# Reading a minibinder's interface with a sulfurtransferase

The starting design is a 64-residue minibinder with three strands and a helix, lying against a sulfurtransferase (the target sequence may be just one domain). Nothing here has been tested at the bench: every structure and every effect on binding is a model's prediction.

Target sequence: MEFKDRLKAARQHAKLNQVELALRAGITQTSISDLERGKSKASTHVVKIADACGVNAKWLSDEIGPMTGPVRSESSQQSESNVGSTRQPIESFRYPVISWVAVGAWAEAVEPFPPGFSDRYELSDYNSKGPAFWLEVKGDSMTSPVGMSITEGTLILLDTEADAQSGKLVVAKLADSDQATFKKLVDDGGRRFLKPLNPAYPIEMCAENCRIVGVVVRALQKL

Starting design: GDDDDDDSITVELVRIEIDGETRYELQVDYRDGDVENGLAYLLDAKDEREARRLAREARRALRR

This is the structural model for those sequences.
Amino acid sequence: MEFKDRLKAARQHAKLNQVELALRAGITQTSISDLERGKSKASTHVVKIADACGVNAKWLSDEIGPMTGPVRSESSQQSESNVGSTRQPIESFRYPVISWVAVGAWAEAVEPFPPGFSDRYELSDYNSKGPAFWLEVKGDSMTSPVGMSITEGTLILLDTEADAQSGKLVVAKLADSDQATFKKLVDDGGRRFLKPLNPAYPIEMCAENCRIVGVVVRALQKL
Amino acid sequence: GDDDDDDSITVELVRIEIDGETRYELQVDYRDGDVENGLAYLLDAKDEREARRLAREARRALRR
């Protein structure tokens, strides 16, 4: 069993995606990805990775001993987070939380929302020059076991004047739907696709019956 | 490469103040090629020391 296979098994045992493992181990997600793809055979962070996964470090590094189990009573205290620097945004902005029906109606009329559309506002550090609003994610089509994952109940901030580009998360409206949809925009060979982050859902083409309503510029997931 | 950390993820603890209230977020920016997408984890903290402690514990809680 190669190191990359043990690492993936350890991460799956801990039920962590690569981002979560990286956060716990205090390293980059790219480092985890490279190790799992075999681009790197060893890591100076193997002990931190093993601790984050709840596996024995010697098993992970050298396949010595059991994967888990009471092999030692050594105290592995809370690892210090390698969180980046703390920063304070200069300004905070409030945007209304609205319904998916309301965003569909806005897309047809391009008008400000009346006060009755929302009794809830959320903060962001994003300074929008044009109309922007929060939407609460419904369903699990953007929930992913690996990489970026947007779960049901997450607030996404939509900027209706931001430029959509391949790889951005967008809200799009299909002509024969009453509601907009939240997907990743993928542009390949001059064709646009709406890709769910959940691999159980199909990719959809964004053709002439599809309009990008806006770009998701923030996602606020309560932890 | 040269120990360059071609980081596709940036994690920052951010303090936001408005109307005398303070909230703390872990802001995670995913870089995929030339494109960045942001995700924020809202921490239930009363001050910065608690936010830093919760940020460390939140990494563990993401396991389940």

The binder's third strand pairs backbone to backbone with target A219, Q221 and L223. Its first strand runs along the target loop around R87, while binder D19 and R23 form salt bridges with target R94 and E122, respectively.

Each candidate is made from, and compared with, the template, meaning the best design so far. Substitutions are always in the binder.

## Along the first strand

Q: Binder E17 only grazes target S92. What follows from E to L at position 17?

A: The substitution is predicted to be damaging, and the template stands. The model cannot place this candidate reliably, so no contacts explain the loss.

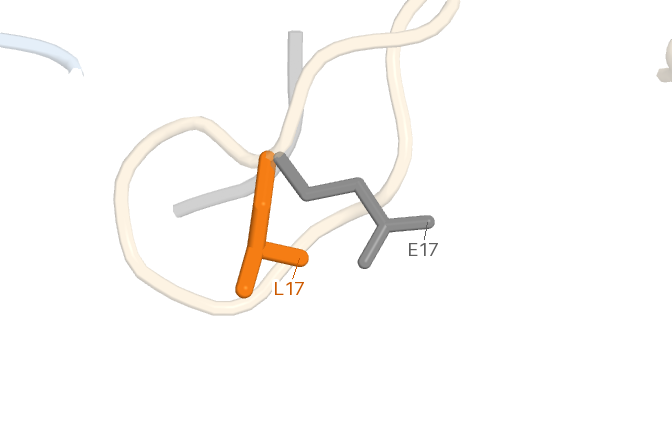
E to L at position 17 on the template's pose, with the old side chain gray, the new one orange, and no target residue (blue in other close-ups) near enough to draw. Each close-up shows one of several predicted models, with close polar atoms joined by dashes; a bond that most other predictions lack is treated as absent in the text.

Q: Binder E12 forms a salt bridge with target R87, V14 rests on target R87 and P89, and third-strand Y41 lies against target Q221 and L223. What about combining E to P at position 12, V to R at position 14 and Y to F at position 41?

A: This candidate is predicted to bind far more weakly and is dropped. It has no dependable pose. Proline may disrupt the strand, and arginine may repel target R87, but the combination isolates neither.

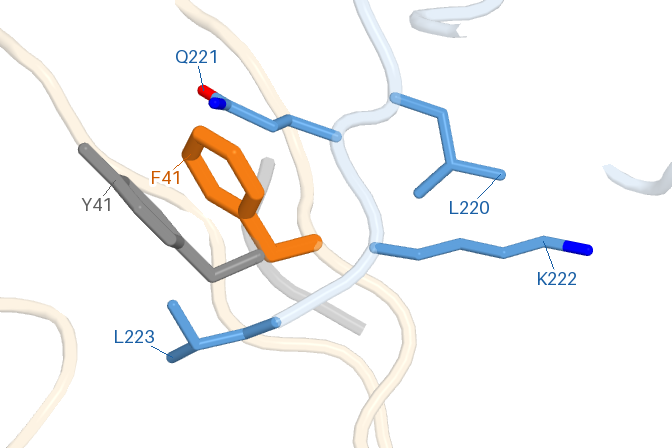
Y to F at position 41 on the template's pose, with target L220, Q221, K222 and L223.

Q: Return to binder E17, at the fringe of target S92. How does E to S at position 17 fare?

A: It is predicted to be advantageous and enters the template. Serine merely brushes target Q88, so the contacts leave unexplained why serine helps where leucine hurts.

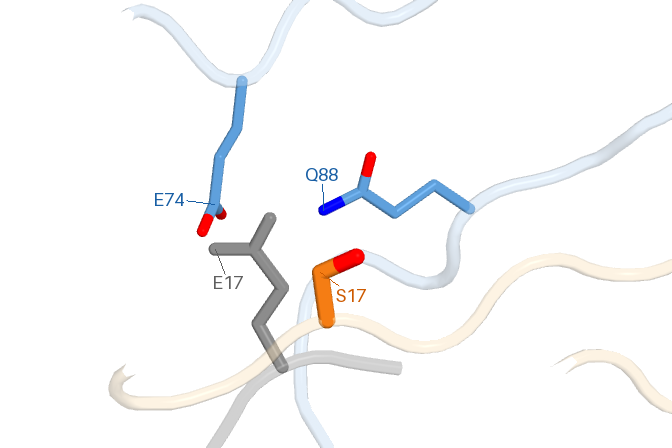
E to S at position 17, with target E74 and Q88.

## The third strand and the helix

Q: Binder G38 shares a backbone hydrogen bond with target A219. What does G to N at position 38 do?

A: The candidate is predicted to bind more tightly and becomes the template. Asparagine keeps that bond and leans on target R218. Binder I18 gains contact with target R94, while I16 leaves target P89 and D32 loses its salt bridge to target K184. Plausibly, replacing flexible glycine steadies the strand while adding contact surface.

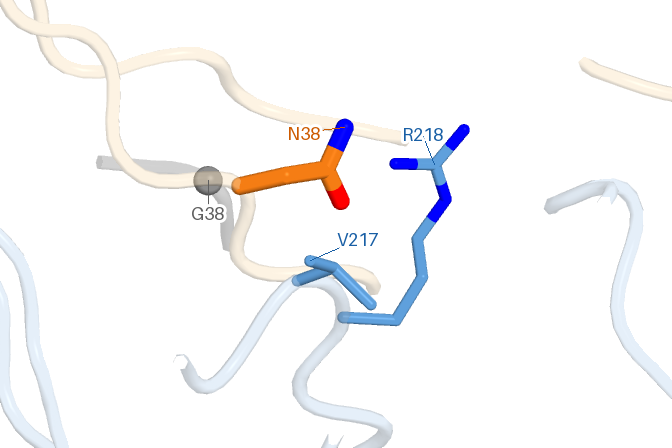
G to N at position 38, with the old binder overlaid on the new pose beside target V217 and R218.

Q: Binder L42 pairs with the backbone of target Q221 and touches target K222. What comes of L to Y at position 42?

A: This is predicted to be damaging, so leucine stays. Tyrosine retains both contacts and adds a backbone bond to target L223, while binder L39 reaches target M148. These gains do not explain the result; more contacts need not mean a better design.

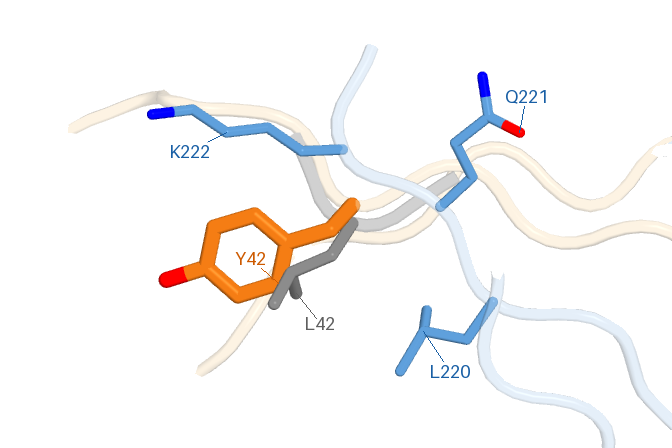
L to Y at position 42, with the old binder overlaid on the new pose beside target L220, Q221 and K222.

Q: In the binder's helix, R59 makes no lasting target contact. What about R to A at position 59?

A: It is predicted to be tolerated, leaving the template unchanged. Alanine skims target V83, which binder V11 and A55 now touch, apparently to little effect.

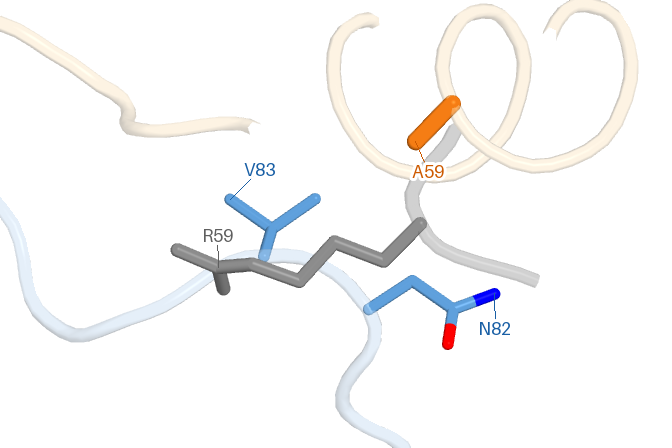
R to A at position 59, with target N82 and V83.

Q: Binder S17 grazes target S92, N37 touches target M148 and hydrogen-bonds to the target backbone at G167 and L169, and L42 meets target Q221 and K222. What happens with S to H at position 17, N to Y at position 37 and L to W at position 42?

A: Together they are predicted to be severely damaging, and none is kept. Histidine brushes target P89, tyrosine lies against target M148, G167 and L169 but loses the L169 hydrogen bond, and tryptophan adds target L220 and L223. The pose moves: binder N38 gains a hydrogen bond to target R218, but I18 and D19 lose target R94, and R23 no longer rests on target L123. The added bulk may lever the binder away from that patch, though no single substitution can be blamed.

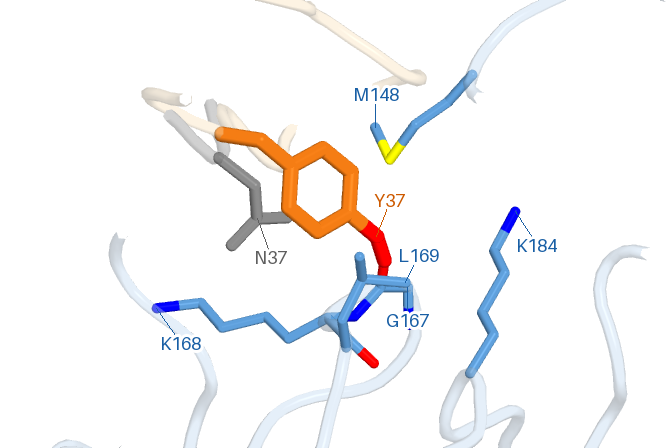
N to Y at position 37, with the old binder overlaid on the new pose beside target M148, G167, K168, L169 and K184.

Q: Binder Y41 lies against target Q221 and L223. What does Y to F at position 41 do alone?

A: Predicted binding is about the same, and the template keeps tyrosine. Phenylalanine holds both contacts despite a shifted pose, so the hydroxyl seems dispensable. That points to position 12 or 14 as the source of the earlier combination's loss.

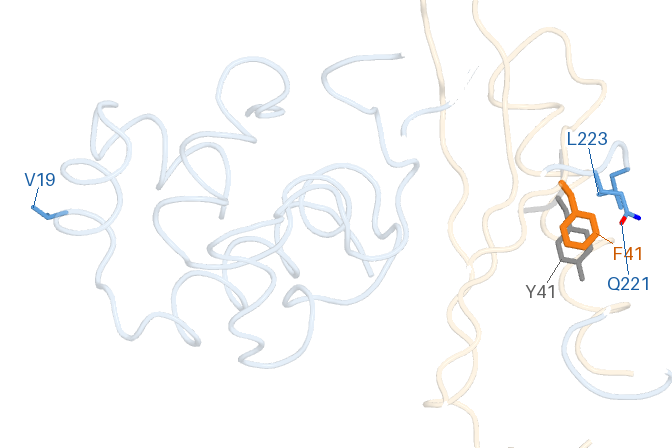
Y to F at position 41, with target V19, Q221 and L223.

## Across the binder's sheet

Q: Binder I16 touches target L123, I18 touches target R94 and L123, and E36 bonds through its backbone to target K168. How do I to M at position 16, I to D at position 18 and E to A at position 36 fare together?

A: The trio is predicted to be advantageous, and all three join the template. Methionine reaches target S124 and D125. Aspartate forms a salt bridge with target R94 while still touching L123. Alanine preserves the backbone bond, and binder N37 settles against target L169. A second acidic partner for target R94 is an appealing explanation, but the credit belongs to the set.

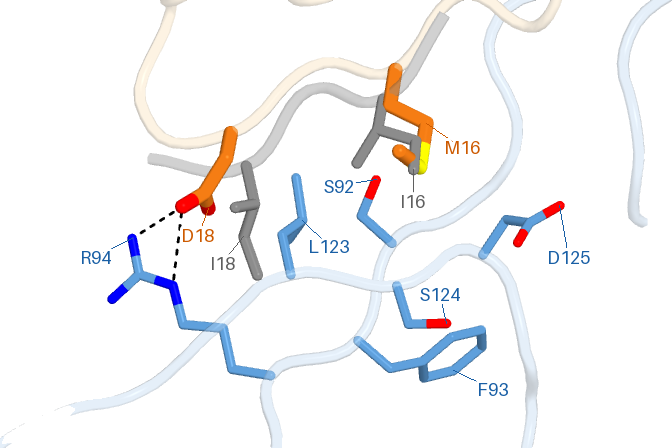
I to M at position 16 and I to D at position 18, with target S92 to R94 and L123 to D125.

Q: Binder L42 still meets target Q221 and K222. What about L to I at position 42?

A: The swap is predicted to be tolerated and is not carried forward. Isoleucine keeps both contacts and adds target L220, which binder E25 loses as the pose shifts. The two changes may cancel.

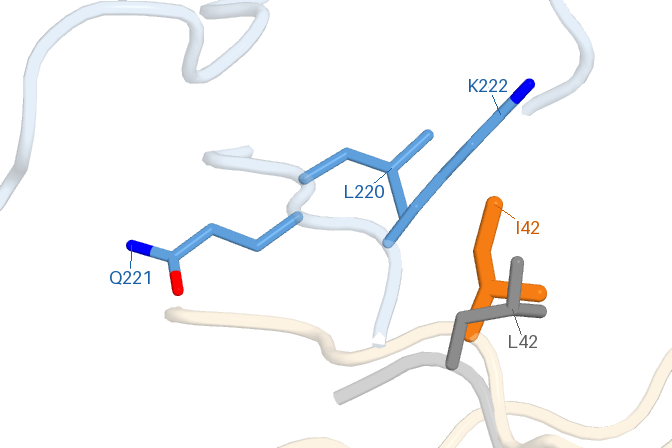
L to I at position 42, with the old binder overlaid on the new pose beside target L220, Q221 and K222.

## From the N-terminal loop to the helix

Q: Binder D7 sits in a loop without a consistent target partner. What follows from D to R at position 7?

A: Reversing the charge is predicted to be tolerated, and the template stays. Arginine finds no partner either, which probably explains the indifference, although binder R52 loses its hydrogen bond to target T86.

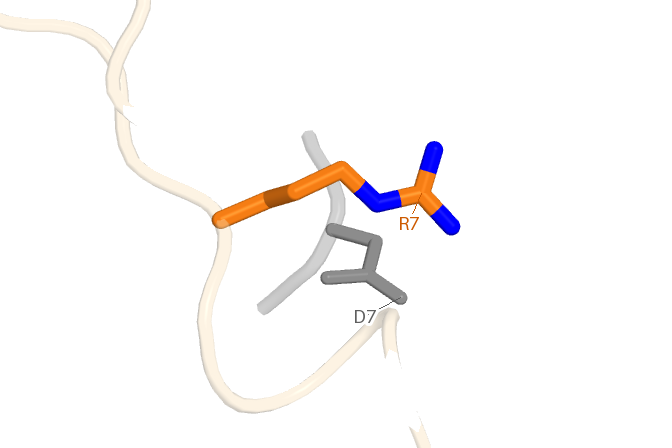
D to R at position 7, with no target residue near enough to draw.

Q: Binder S8 likewise has no regular target contact. And S to T at position 8?

A: Predicted binding hardly changes, so serine remains. Threonine also stays unengaged. Binder E48 and R52 lose their contacts with target T86, suggesting that these contribute little.

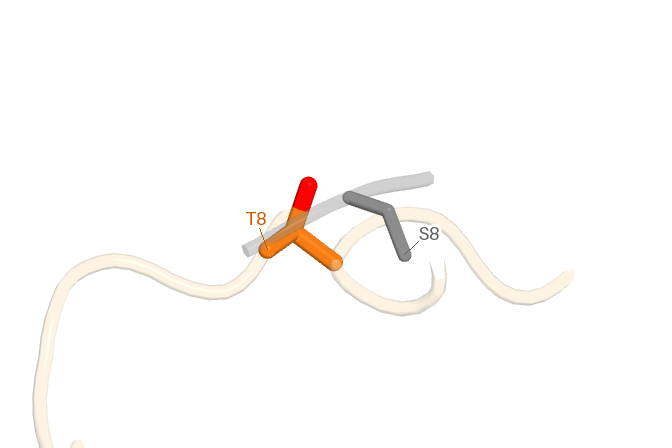
S to T at position 8, with the old binder overlaid on the new pose and no target residue within drawing range.

Q: Binder S8 is unengaged, V35 rests on target G167 and K168, and N37 touches target M148 and L169 while bonding to the G167 and L169 backbone. What about S to T at position 8, V to S at position 35 and N to L at position 37?

A: This candidate is predicted to bind more weakly and is set aside. Threonine remains free, serine only skims target K168, and binder A36 loses its bond to that residue. Leucine spreads across target M148, I150, L169, V216, R218 and A219 but cannot make asparagine's hydrogen bonds. Binder E25 also leaves target L220. Since threonine alone is tolerated, the cost probably lies at position 35, 37 or both.

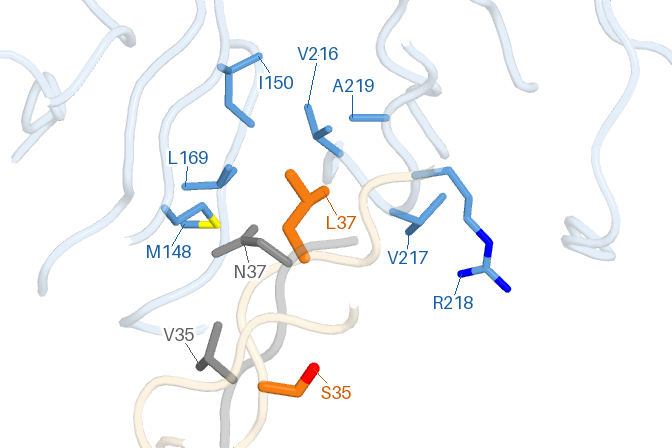
N to L at position 37 and V to S at position 35, with the old binder overlaid on the new pose beside target M148, I150, L169 and V216 to A219.

Q: Binder R59 still lacks a stable target contact. How does R to A at position 59 fare on this template?

A: Again it is predicted to be tolerated and is not adopted. Alanine has no lasting partner. Binder V11 and A55 gain target V83, R15 bonds to target Q88, and M16 loses target S124, seemingly an even trade.

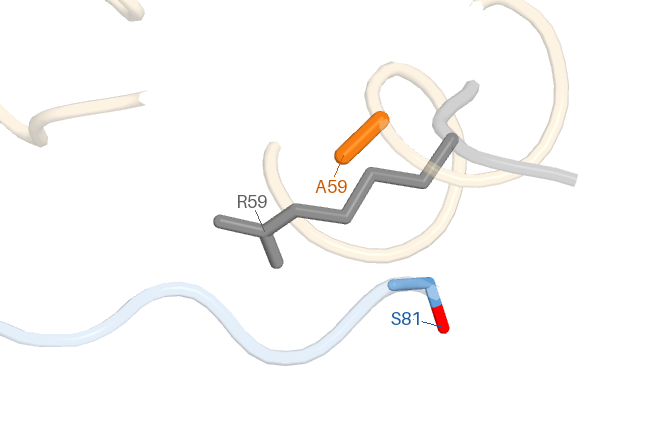
R to A at position 59, with target S81.

Q: Binder E48, in the helix, touches and hydrogen-bonds to target T86. What does E to T at position 48 do?

A: It is predicted to be tolerated, and the template holds. Threonine lets go of the target, and binder M16 loses target S124. New contacts may compensate: binder L13 pairs with the backbone of target S85, R15 bonds to target Q88, and L39 touches target Q221.

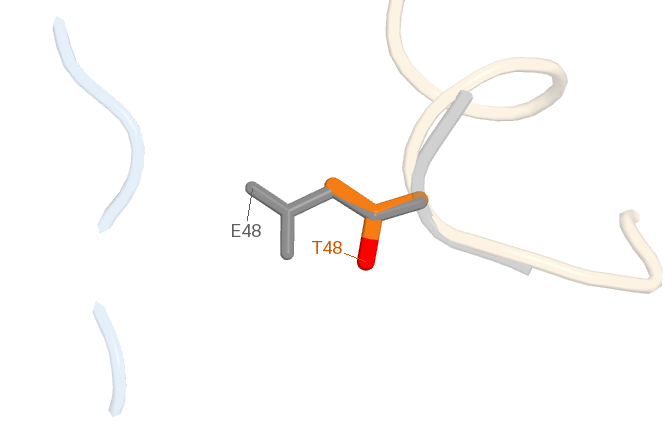
E to T at position 48, with the old binder overlaid on the new pose and no target residue close enough to show.

## The whole interface

The best design is the candidate that introduces M16, D18 and A36, having inherited S17 and N38. It is predicted to bind far more tightly than the start, with a confidently modelled interface.

Final design: GDDDDDDSITVELVRMSDDGETRYELQVDYRDGDVANNLAYLLDAKDEREARRLAREARRALRR

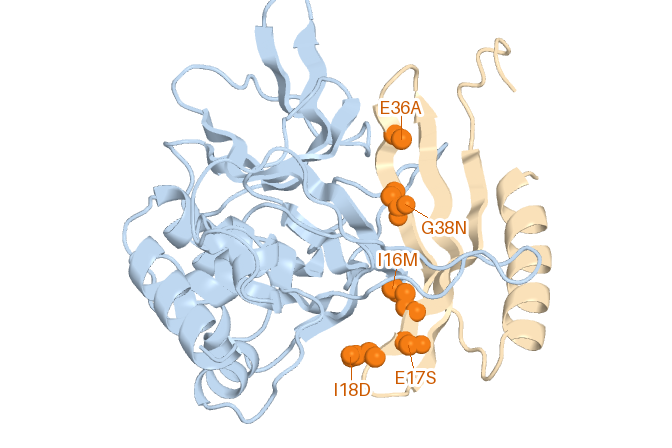
The final complex, with the target pale blue, the binder pale orange and the side chains that differ from the start as orange spheres.

The predictions favor a binder whose third strand pairs with target A219 and Q221 through the backbone at positions 38, 40 and 42. They prefer asparagine to glycine at 38, accept tyrosine or phenylalanine at 41, and accept leucine or isoleucine at 42. Binder V35 and hydrogen-bonding N37 appear suited to the target surface from G167 to L169, though that evidence comes from combinations.

The favored design also matches charges, with binder D18 and D19 facing target R94, R23 facing target E122, and E12 facing target R87. Serine is preferred at binder position 17, while M16, D18 and A36 are supported only as a group. Binder positions 7, 8, 48 and 59 tolerate the substitutions tried.

The predictions argue against leucine at 17 and tyrosine at 42. Less certainly, they discourage proline at 12, arginine at 14, serine at 35, tryptophan at 42, and trading the hydrogen bonds of binder N37 for hydrophobic bulk.